The binder covers a mostly helical surface of a staphylococcal MarR family transcriptional regulator, made up of the start of the target chain and the long helices toward its end.

Target sequence: MSLEQSNVLTMLSNESMTISQITEKQGVNKAAVSRRISKLLDAGLVILEKPNANIDQRLKFITLSDNGKSYIKERKALINSIAHDFTNDFSTEDLEQVRHVLDIINHRMTNYSSKLS

Starting binder, a four-helix miniprotein: SKNGIVAQVSLLLLTISTKNPKIRKKLIKLFNAAANGDLDKMLKTKNELRKVAKSEGAEDQEEKILSMVEFAFDLVAFQ

The predicted pose of the binder on its target:
């Protein structure tokens, strides 16, 4: 599975989306998104759901399959375990100080980015 | 959250270690987007970064950089 495919699955863990919505969020051409979705369908990680009632029946929503949900559950557990391991030896006070420093750096990077353009 | 801290530190370290100014500029945007929890902006900027890396002839660095960016994305998404 590619990193691009994994990103799509992570996005879909929050909500079902059409190909046009995924294309807008990823900022790439629609053909590339369609190719990623086709590979995920073939792997059984996503499913197509059509709007049922009075919605345009040409709209197809991409939704996680049960296997896709299992992948995301395991991925979330792994990511959160790594975050815990990286921070386990720091006190709450230490982490709050790091957060404060990162907020200052973020503000400075925003200003610096406009000067670098 | 702990996820957000790890994501931002990772992107900061990657930014500092990157010499190409066009790639570094995209990493700065990623750092700001991660700080704001803006997954949509992180995805768009990641794709811009891929294009910049290709146009700058830095494909040898691309895989390593994008793997770290994906790790940061998942940290933010799962916080």
């Amino acid at each position: 599975m590619s990193l691009e495919q994994s990103n799509v699955l992570t996005m879909l863990s929050n909500e079902s989306m059409t190909i046009s919505q995924i294309t807008e969020k990823q900022g790439v051409n629609k053909a590339a998104v369609s190719r990623r979705i086709s590979k995920l369908l073939d792997a059984g990680l996503v499913i197509l759901e059509k709007p049922n009632a009075n919605i345009d029946q040409r709209l197809k929503f991409i939704t996680l399959s049960d296997n896709g949900k299992s992948y995301i559950k395991e991925r979330k557990a792994l990511i959160n375990s790594i975050a815990h391991d990286f921070t386990n030896d720091f006190s709450t006070e230490d982490l709050e100080q790091v957060r404060h420093v990162l907020d200052i750096i973020n503000h400075r990077m925003t200003n610096y980015s406009s000067k670098l353009s | 959250s702990k996820n957000g801290i790890v994501a931002q530190v990772s992107l900061l370290l990657l930014t500092i270690s990157t010499k190409n100014p066009k790639i570094r500029k995209k990493l700065i945007k990623l750092f700001n987007a991660a700080a704001n929890g803006d997954l949509d902006k992180m995805l768009k900027t990641k794709n811009e970064l891929r294009k910049v890396a290709k146009s700058e002839g830095a494909e040898d660095q691309e895989e390593k950089i994008l793997s770290m960016v994906e790790f940061a994305f998942d940290l933010v998404a799962f916080q």

Nothing here is measured in a lab: the structures are modelled, and every effect is judged by computation. Each design is built on, and compared with, the incumbent, the best design so far. Substituted residues always belong to the binder, and the residues they contact to the target.

What happens when isoleucine 5 goes to lysine and aspartate 40 to proline? Ile5, in helix 1, lies against Leu95 and Leu102, while Asp40, in helix 3, forms a salt bridge with Lys25. The design is predicted to bind far worse, and both substitutions are dropped. No reliable placement emerges, so new contacts cannot be read. A charge among leucines and a proline within a helix are both plausible causes.

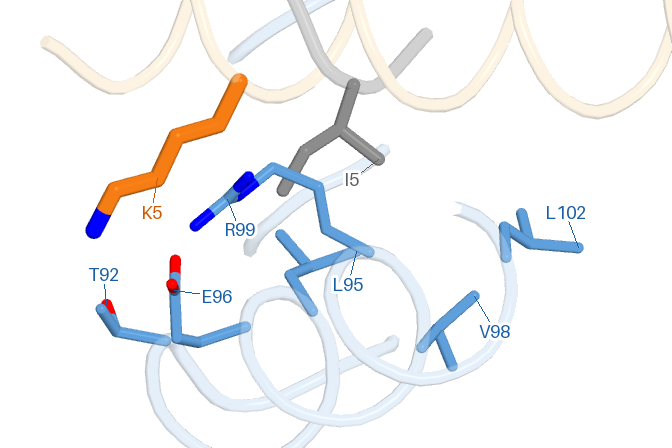
Isoleucine 5 to lysine near Leu95 and Leu102, with the old side chain gray, the new one orange and target residues blue. Here and below, any dashes link polar atoms that lie close in one sampled model; only those that persist from model to model count as bonds in the text.

How does isoleucine 5 to leucine fare, together with leucine 66 to phenylalanine? Ile5 has its leucine partners, and Leu66, in helix 4, only grazes Leu3. Predicted affinity holds steady, and the incumbent stays. Leu5 meets Leu95, Val98 and Arg99, while Phe66 remains marginal. This patch seems to accept either aliphatic shape.

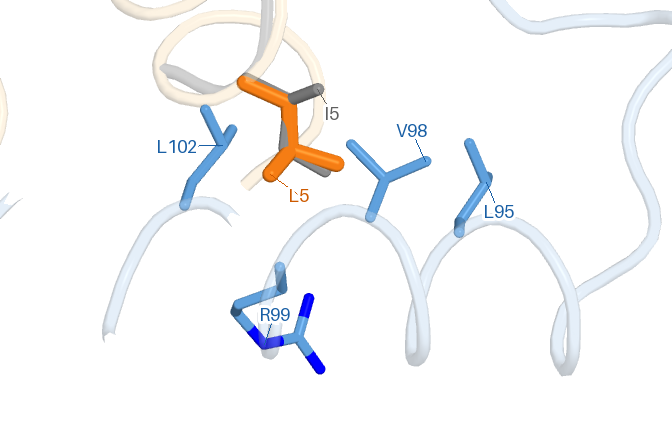
Isoleucine 5 to leucine, with Leu95, Val98, Arg99 and Leu102.

What follows from valine 6 to methionine and aspartate 40 to lysine? Val6 rests on Ala83 and Phe86, and Asp40 pairs with Lys25. This combination is predicted to weaken binding and is set aside. Met6 keeps the same partners, but Lys40 finds no lasting contact, and the binder's Phe71 loses Phe86. Trading a salt bridge for like charges is the likelier cost, though methionine's bulk may contribute.

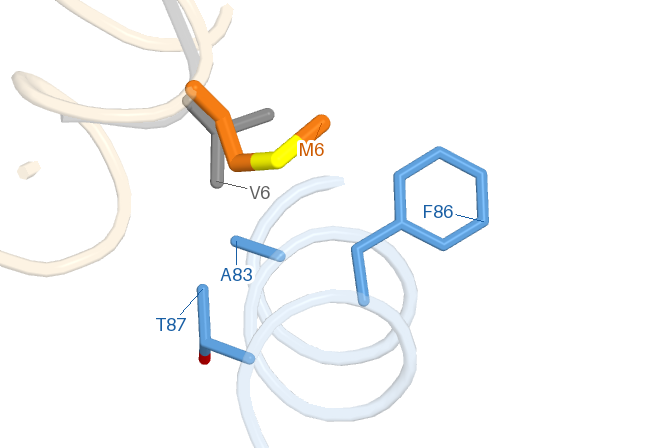
Valine 6 to methionine, with Ala83, Phe86 and Thr87.

Do leucine 39 to isoleucine and serine 67 to alanine make a difference? Leu39, in helix 3, brushes Asn14, and Ser67, in helix 4, brushes Leu3. The pair is predicted to be tolerated but is not adopted. Ile39 stays at the fringe and Ala67 has no steady partner, so probably little is at stake at either position.

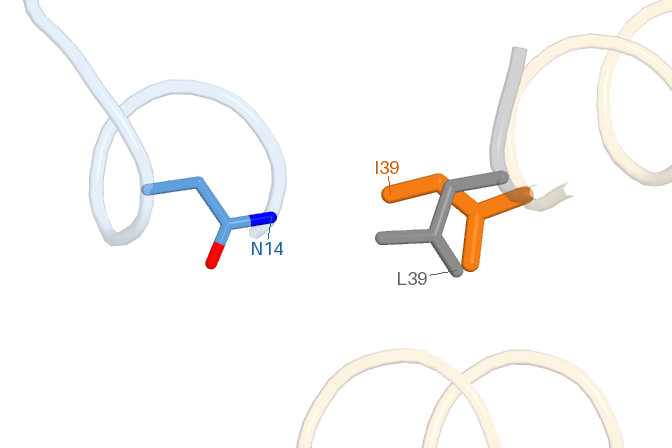
Leucine 39 to isoleucine beside Asn14.

What does glutamate 70 to asparagine do on its own? Glu70, in helix 4, leans on Leu3 and hydrogen-bonds to Asn7. The design is predicted to bind better and becomes the incumbent. Asn70 only skims Leu3, Glu4 and Asn7, but the binder's Lys46 gains a salt bridge with Glu4, its Arg50 a hydrogen bond to the Gln26 backbone, and its Phe73 a contact with Met11. Contacts with Leu95 and Phe86 thin elsewhere. A shorter, uncharged side chain may free Lys46 to pair with Glu4.

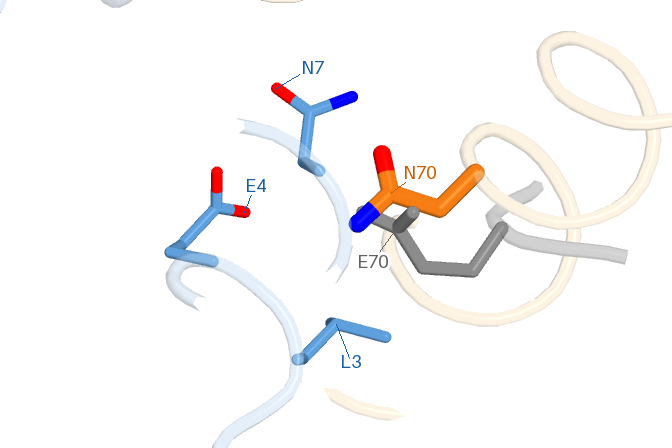
Glutamate 70 to asparagine, with Leu3, Glu4 and Asn7.

What comes of alanine 35 to glycine? Ala35, in helix 2, sits against Asn106. Binding is expected to be about the same, and alanine is retained. Gly35 hardly reaches Asn106, and the binder's Leu12 loses Ile105, while its Ile5 and Gln8 pick up Arg99. The gains may offset the losses.

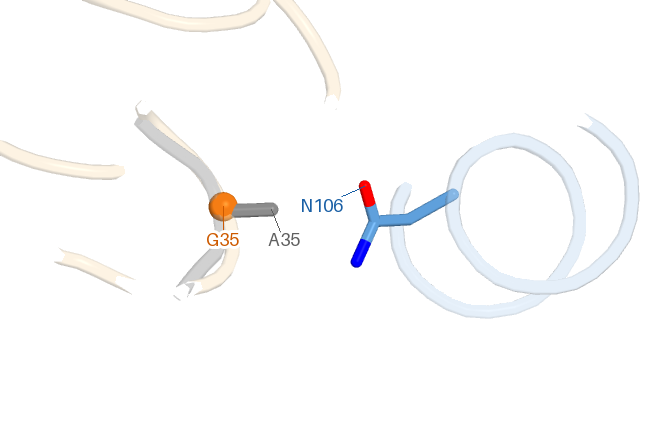
Alanine 35 to glycine beside Asn106.

And isoleucine 5 to aspartate with valine 6 to glutamine? These neighbors cover Leu95 and Leu102, and Ala83 and Phe86, respectively. Predicted affinity falls steeply, so neither is kept. Asp5 touches only Leu102, whereas Gln6 keeps valine's partners, reaches Thr87 and hydrogen-bonds to the Ala83 backbone. Farther off, the binder's Phe31 loses Met109 and its Asp74 loses a hydrogen bond to Thr10. A carboxylate on a hydrophobic patch is the leading suspect, although it is not tested alone.

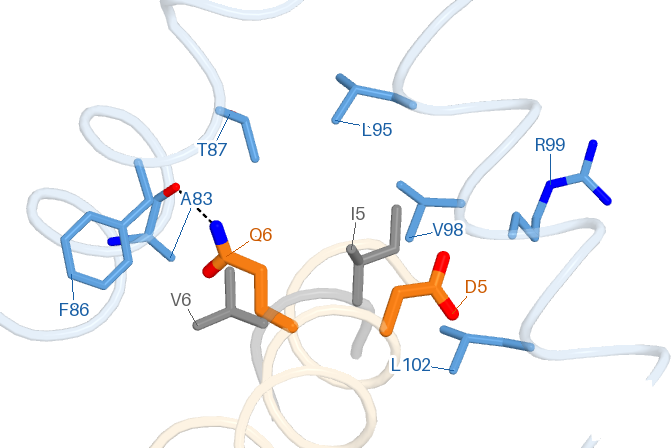
Valine 6 to glutamine and isoleucine 5 to aspartate, with Ala83, Phe86, Leu95 and Leu102.

Where do arginine 24 to lysine and leucine 43 to phenylalanine lead? Arg24, in helix 2, has no regular partner, and Leu43, in helix 3, contacts Met11 and Lys25. The result is expected to be neither a stronger nor a weaker binder, and the incumbent stands. Lys24 reaches Leu116, and Phe43 lies against Asn7, Met11 and Gln26, but the binder's Phe73 gives up Met11. The ring may redistribute contact more than add to it.

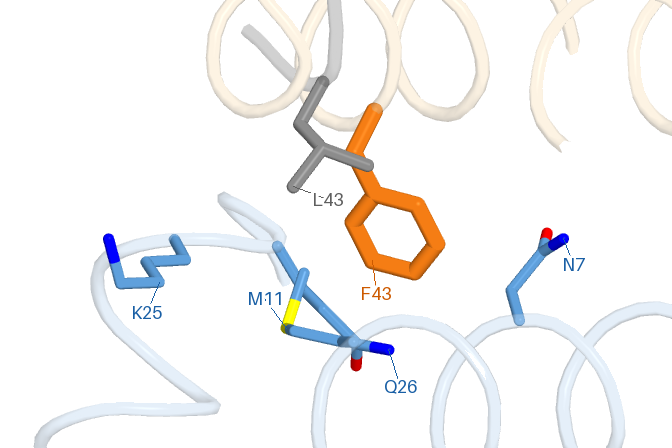
Leucine 43 to phenylalanine, with Asn7, Met11, Lys25 and Gln26.

What is the effect of lysine 2 to arginine and glutamine 8 to methionine? In helix 1, Lys2 touches Thr87 and Gln8 touches Leu102. Together they are predicted to be advantageous, and both carry forward. Arg2 hydrogen-bonds to the side chain and backbone of Thr87 and reaches Leu95. Met8 spans Arg99 and Leu102, the binder's Ile5 shifts from Leu102 to Arg99, and the backbone of its Ala35 bonds to Arg99. Better hydrophobic cover or the added hydrogen bonds could explain the gain.

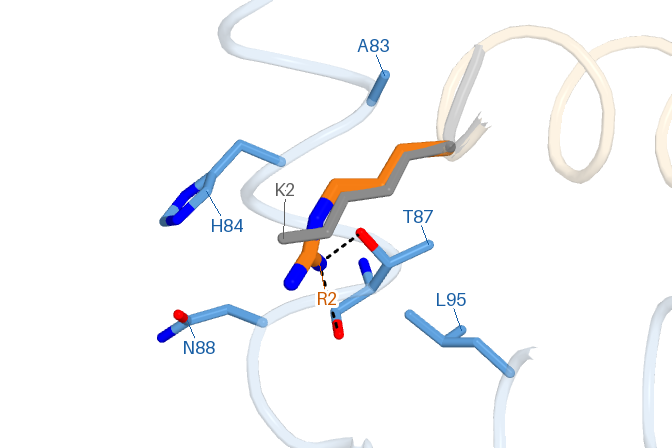
Lysine 2 to arginine, with His84, Thr87 and Leu95.

How about valine 6 to histidine and glutamate 63 to alanine? Val6 contacts Ala83 and Phe86, while Glu63, in helix 4, has no consistent partner. Predicted affinity is essentially unchanged, and neither is taken up. His6 keeps both contacts and adds Ile82, and Ala63 remains uninvolved. Position 6 apparently has room for a larger, somewhat polar residue, which points further toward Lys40 and Asp5 in the earlier losses.

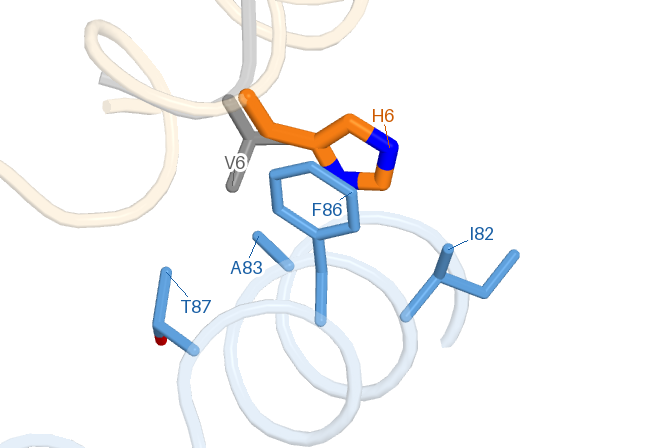
Valine 6 to histidine, with Ile82, Ala83, Phe86 and Thr87.

What results from asparagine 32 to tyrosine and phenylalanine 78 to aspartate? Asn32, in helix 2, hydrogen-bonds to Asn106, and Phe78, in helix 4, nestles among Thr10, Ile72, Arg75, Lys76 and Ile79. The pair is predicted to be severely damaging and is discarded. Tyr32 merely skims Asn106 and Thr110. Asp78 keeps only Lys76 and adds a hydrogen bond to Asn80. Removing the ring from its niche probably costs most, though the lost bond at position 32 may also count.

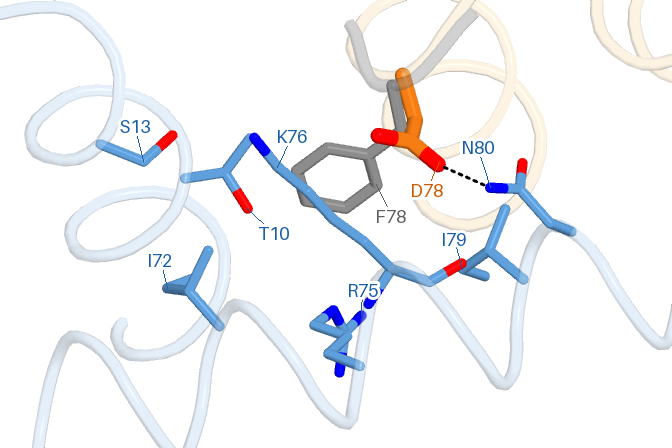
Phenylalanine 78 to aspartate, with Thr10, Ile72, Arg75, Lys76, Ile79 and Asn80.

What about arginine 50 to asparagine and phenylalanine 73 to tyrosine? Arg50, in helix 3, forms a salt bridge with Glu4 and bonds to the Gln26 backbone, while Phe73, in helix 4, rests on Thr10. The design is predicted to bind about as well, leaving the incumbent in place. Tyr73 keeps Thr10, but Asn50 loses both interactions. The contacts do not explain why this costs so little.

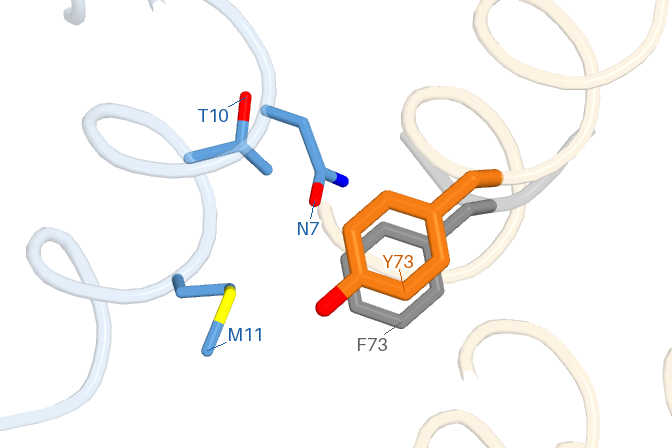
Phenylalanine 73 to tyrosine, with Asn7, Thr10 and Met11.

How does the interface respond to arginine 2 to glutamate and proline 21 to leucine? Arg2 engages Thr87 and Leu95, and Pro21, in helix 2, makes no steady contact. Both are predicted to be tolerated in combination, though neither is retained. Glu2 still hydrogen-bonds to Thr87 but loses its backbone and Leu95, and Leu21 stays clear of the target. Positive charge at position 2 therefore seems dispensable.

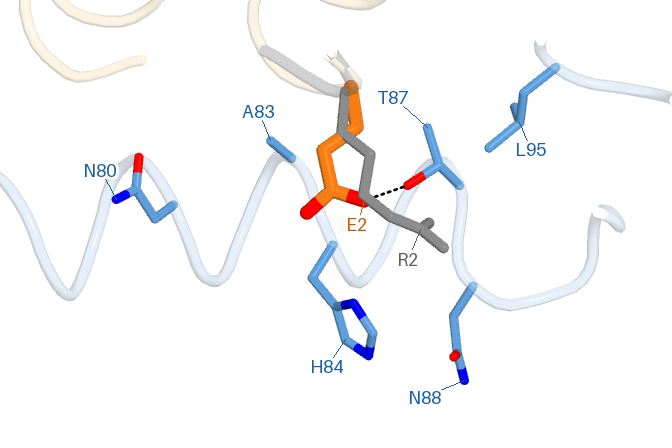
Arginine 2 to glutamate, with His84, Thr87 and Leu95.

What do leucine 13 to lysine and asparagine 32 to aspartate bring? Leu13, in helix 1, has no stable target contact, and Asn32 bonds to Asn106. Predicted affinity rises, making this the incumbent. Lys13 also lacks a partner, while Asp32 keeps the hydrogen bond and fits more closely against Asn106. The binder's Phe31 loses Ile105, and its Lys46 loses Asn7. A carboxylate may accept the hydrogen bond better, but an indirect effect of Lys13 is equally possible.

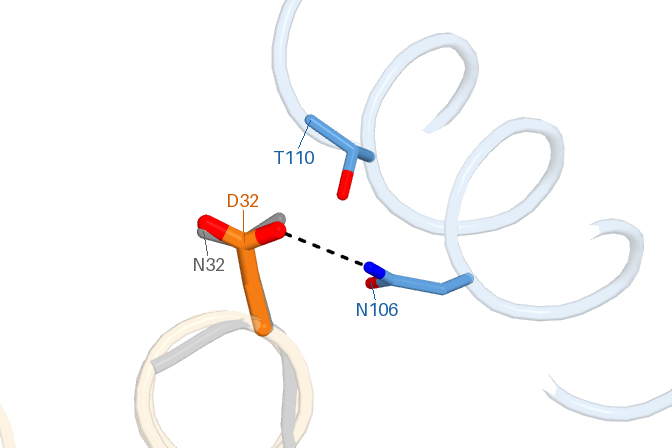
Asparagine 32 to aspartate, with Asn106 and Thr110.

What happens with lysine 46 to glycine and asparagine 70 to glutamine? Both address Glu4, Lys46 from helix 3 through a salt bridge and Asn70 now through a hydrogen bond. The design is expected to be a weaker binder and goes no further. Gly46 has no steady contact, and Gln70 turns to Leu3 and Asn7, as the original glutamate did. Losing these polar links to Glu4 is a likely cause, and glycine may also loosen the helix.

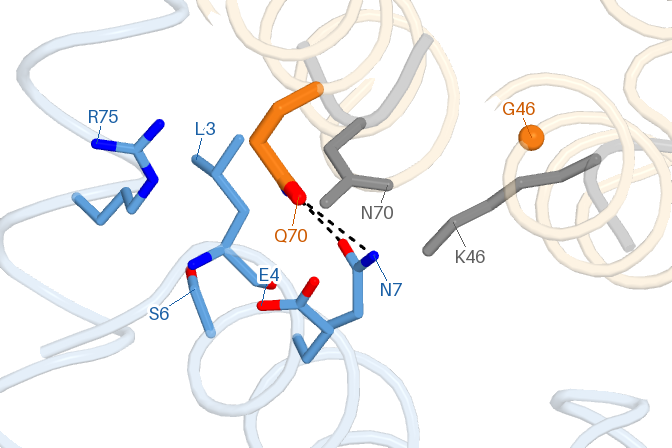
Asparagine 70 to glutamine and lysine 46 to glycine, with Leu3, Glu4 and Asn7.

How does phenylalanine 73 to tyrosine behave alone? In this incumbent, Phe73 lies against Thr10 and Met11. No real change in binding is predicted, so phenylalanine stays. Tyr73 has the same partners, suggesting that the ring makes the contact and the hydroxyl adds little.

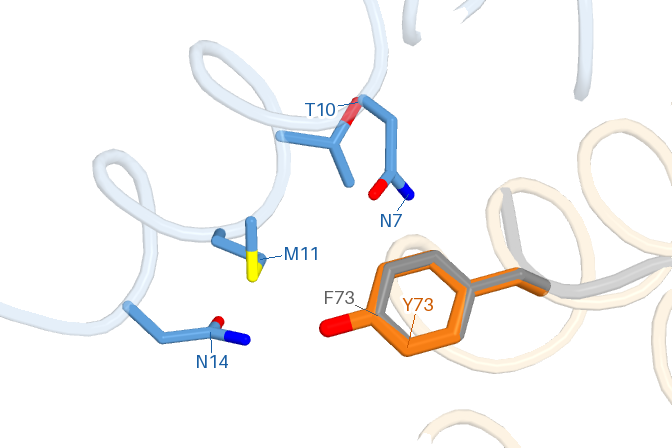
Phenylalanine 73 to tyrosine, with Asn7, Thr10, Met11 and Asn14.

What follows from asparagine 47 to lysine and aspartate 74 to serine? Asn47, in helix 3, bonds to the Lys25 backbone. Asp74, in helix 4, hydrogen-bonds to Thr10, touches Ile79 and forms a salt bridge with Arg75. The substitutions are predicted to weaken binding and are left out. Lys47 simply rests on Gly27, while Ser74 keeps Ile79 and a hydrogen bond to Arg75 but loses Thr10. The missing charge pair probably matters, though its share cannot be separated from that of position 47.

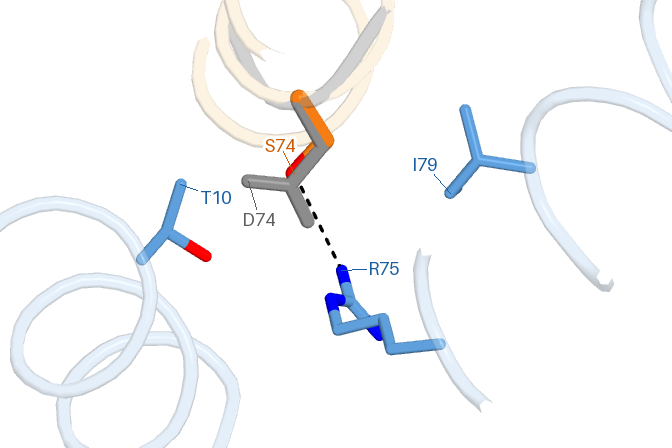
Aspartate 74 to serine, with Thr10, Arg75 and Ile79.

The best design overall carries Arg2, Met8, Lys13, Asp32 and Asn70. It is predicted to bind far better than the starting binder, with a confidently modelled interface.

Final binder: SRNGIVAMVSLLKLTISTKNPKIRKKLIKLFDAAANGDLDKMLKTKNELRKVAKSEGAEDQEEKILSMVNFAFDLVAFQ

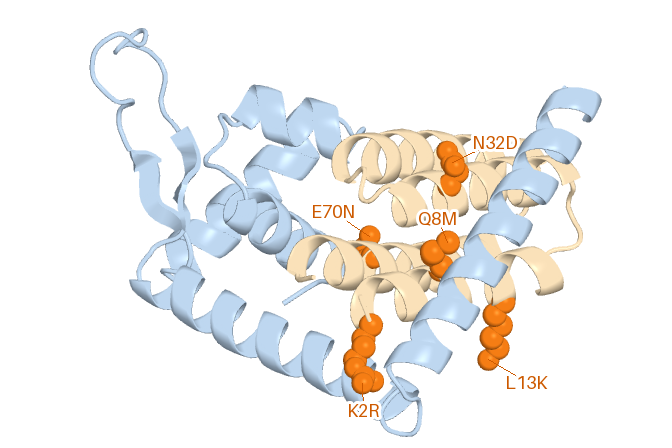
The whole final complex, with the target pale blue, the binder pale orange and side chains that differ from the start as orange spheres.

Against this target, the predictions favor hydrophobic cover from binder helices 1 and 4: an aliphatic residue at position 5 against Leu95, methionine at 8 over Leu102, and phenylalanine at 78 beside Ile72 and Ile79. Around these, they favor aspartates at 32, 40 and 74, facing the target's Asn106, Lys25 and Arg75, and lysine at 46 with a short, neutral asparagine at 70 near its Glu4. Only the preference at 70 is shown by a lone substitution, and the others are inferred from pairs. Binder positions 2, 6, 43, 50 and 73 allow some variety. The predictions argue against a charge at 5 or 78, proline or lysine at 40, and stripping away the polar partners of the target's Glu4 and Arg75.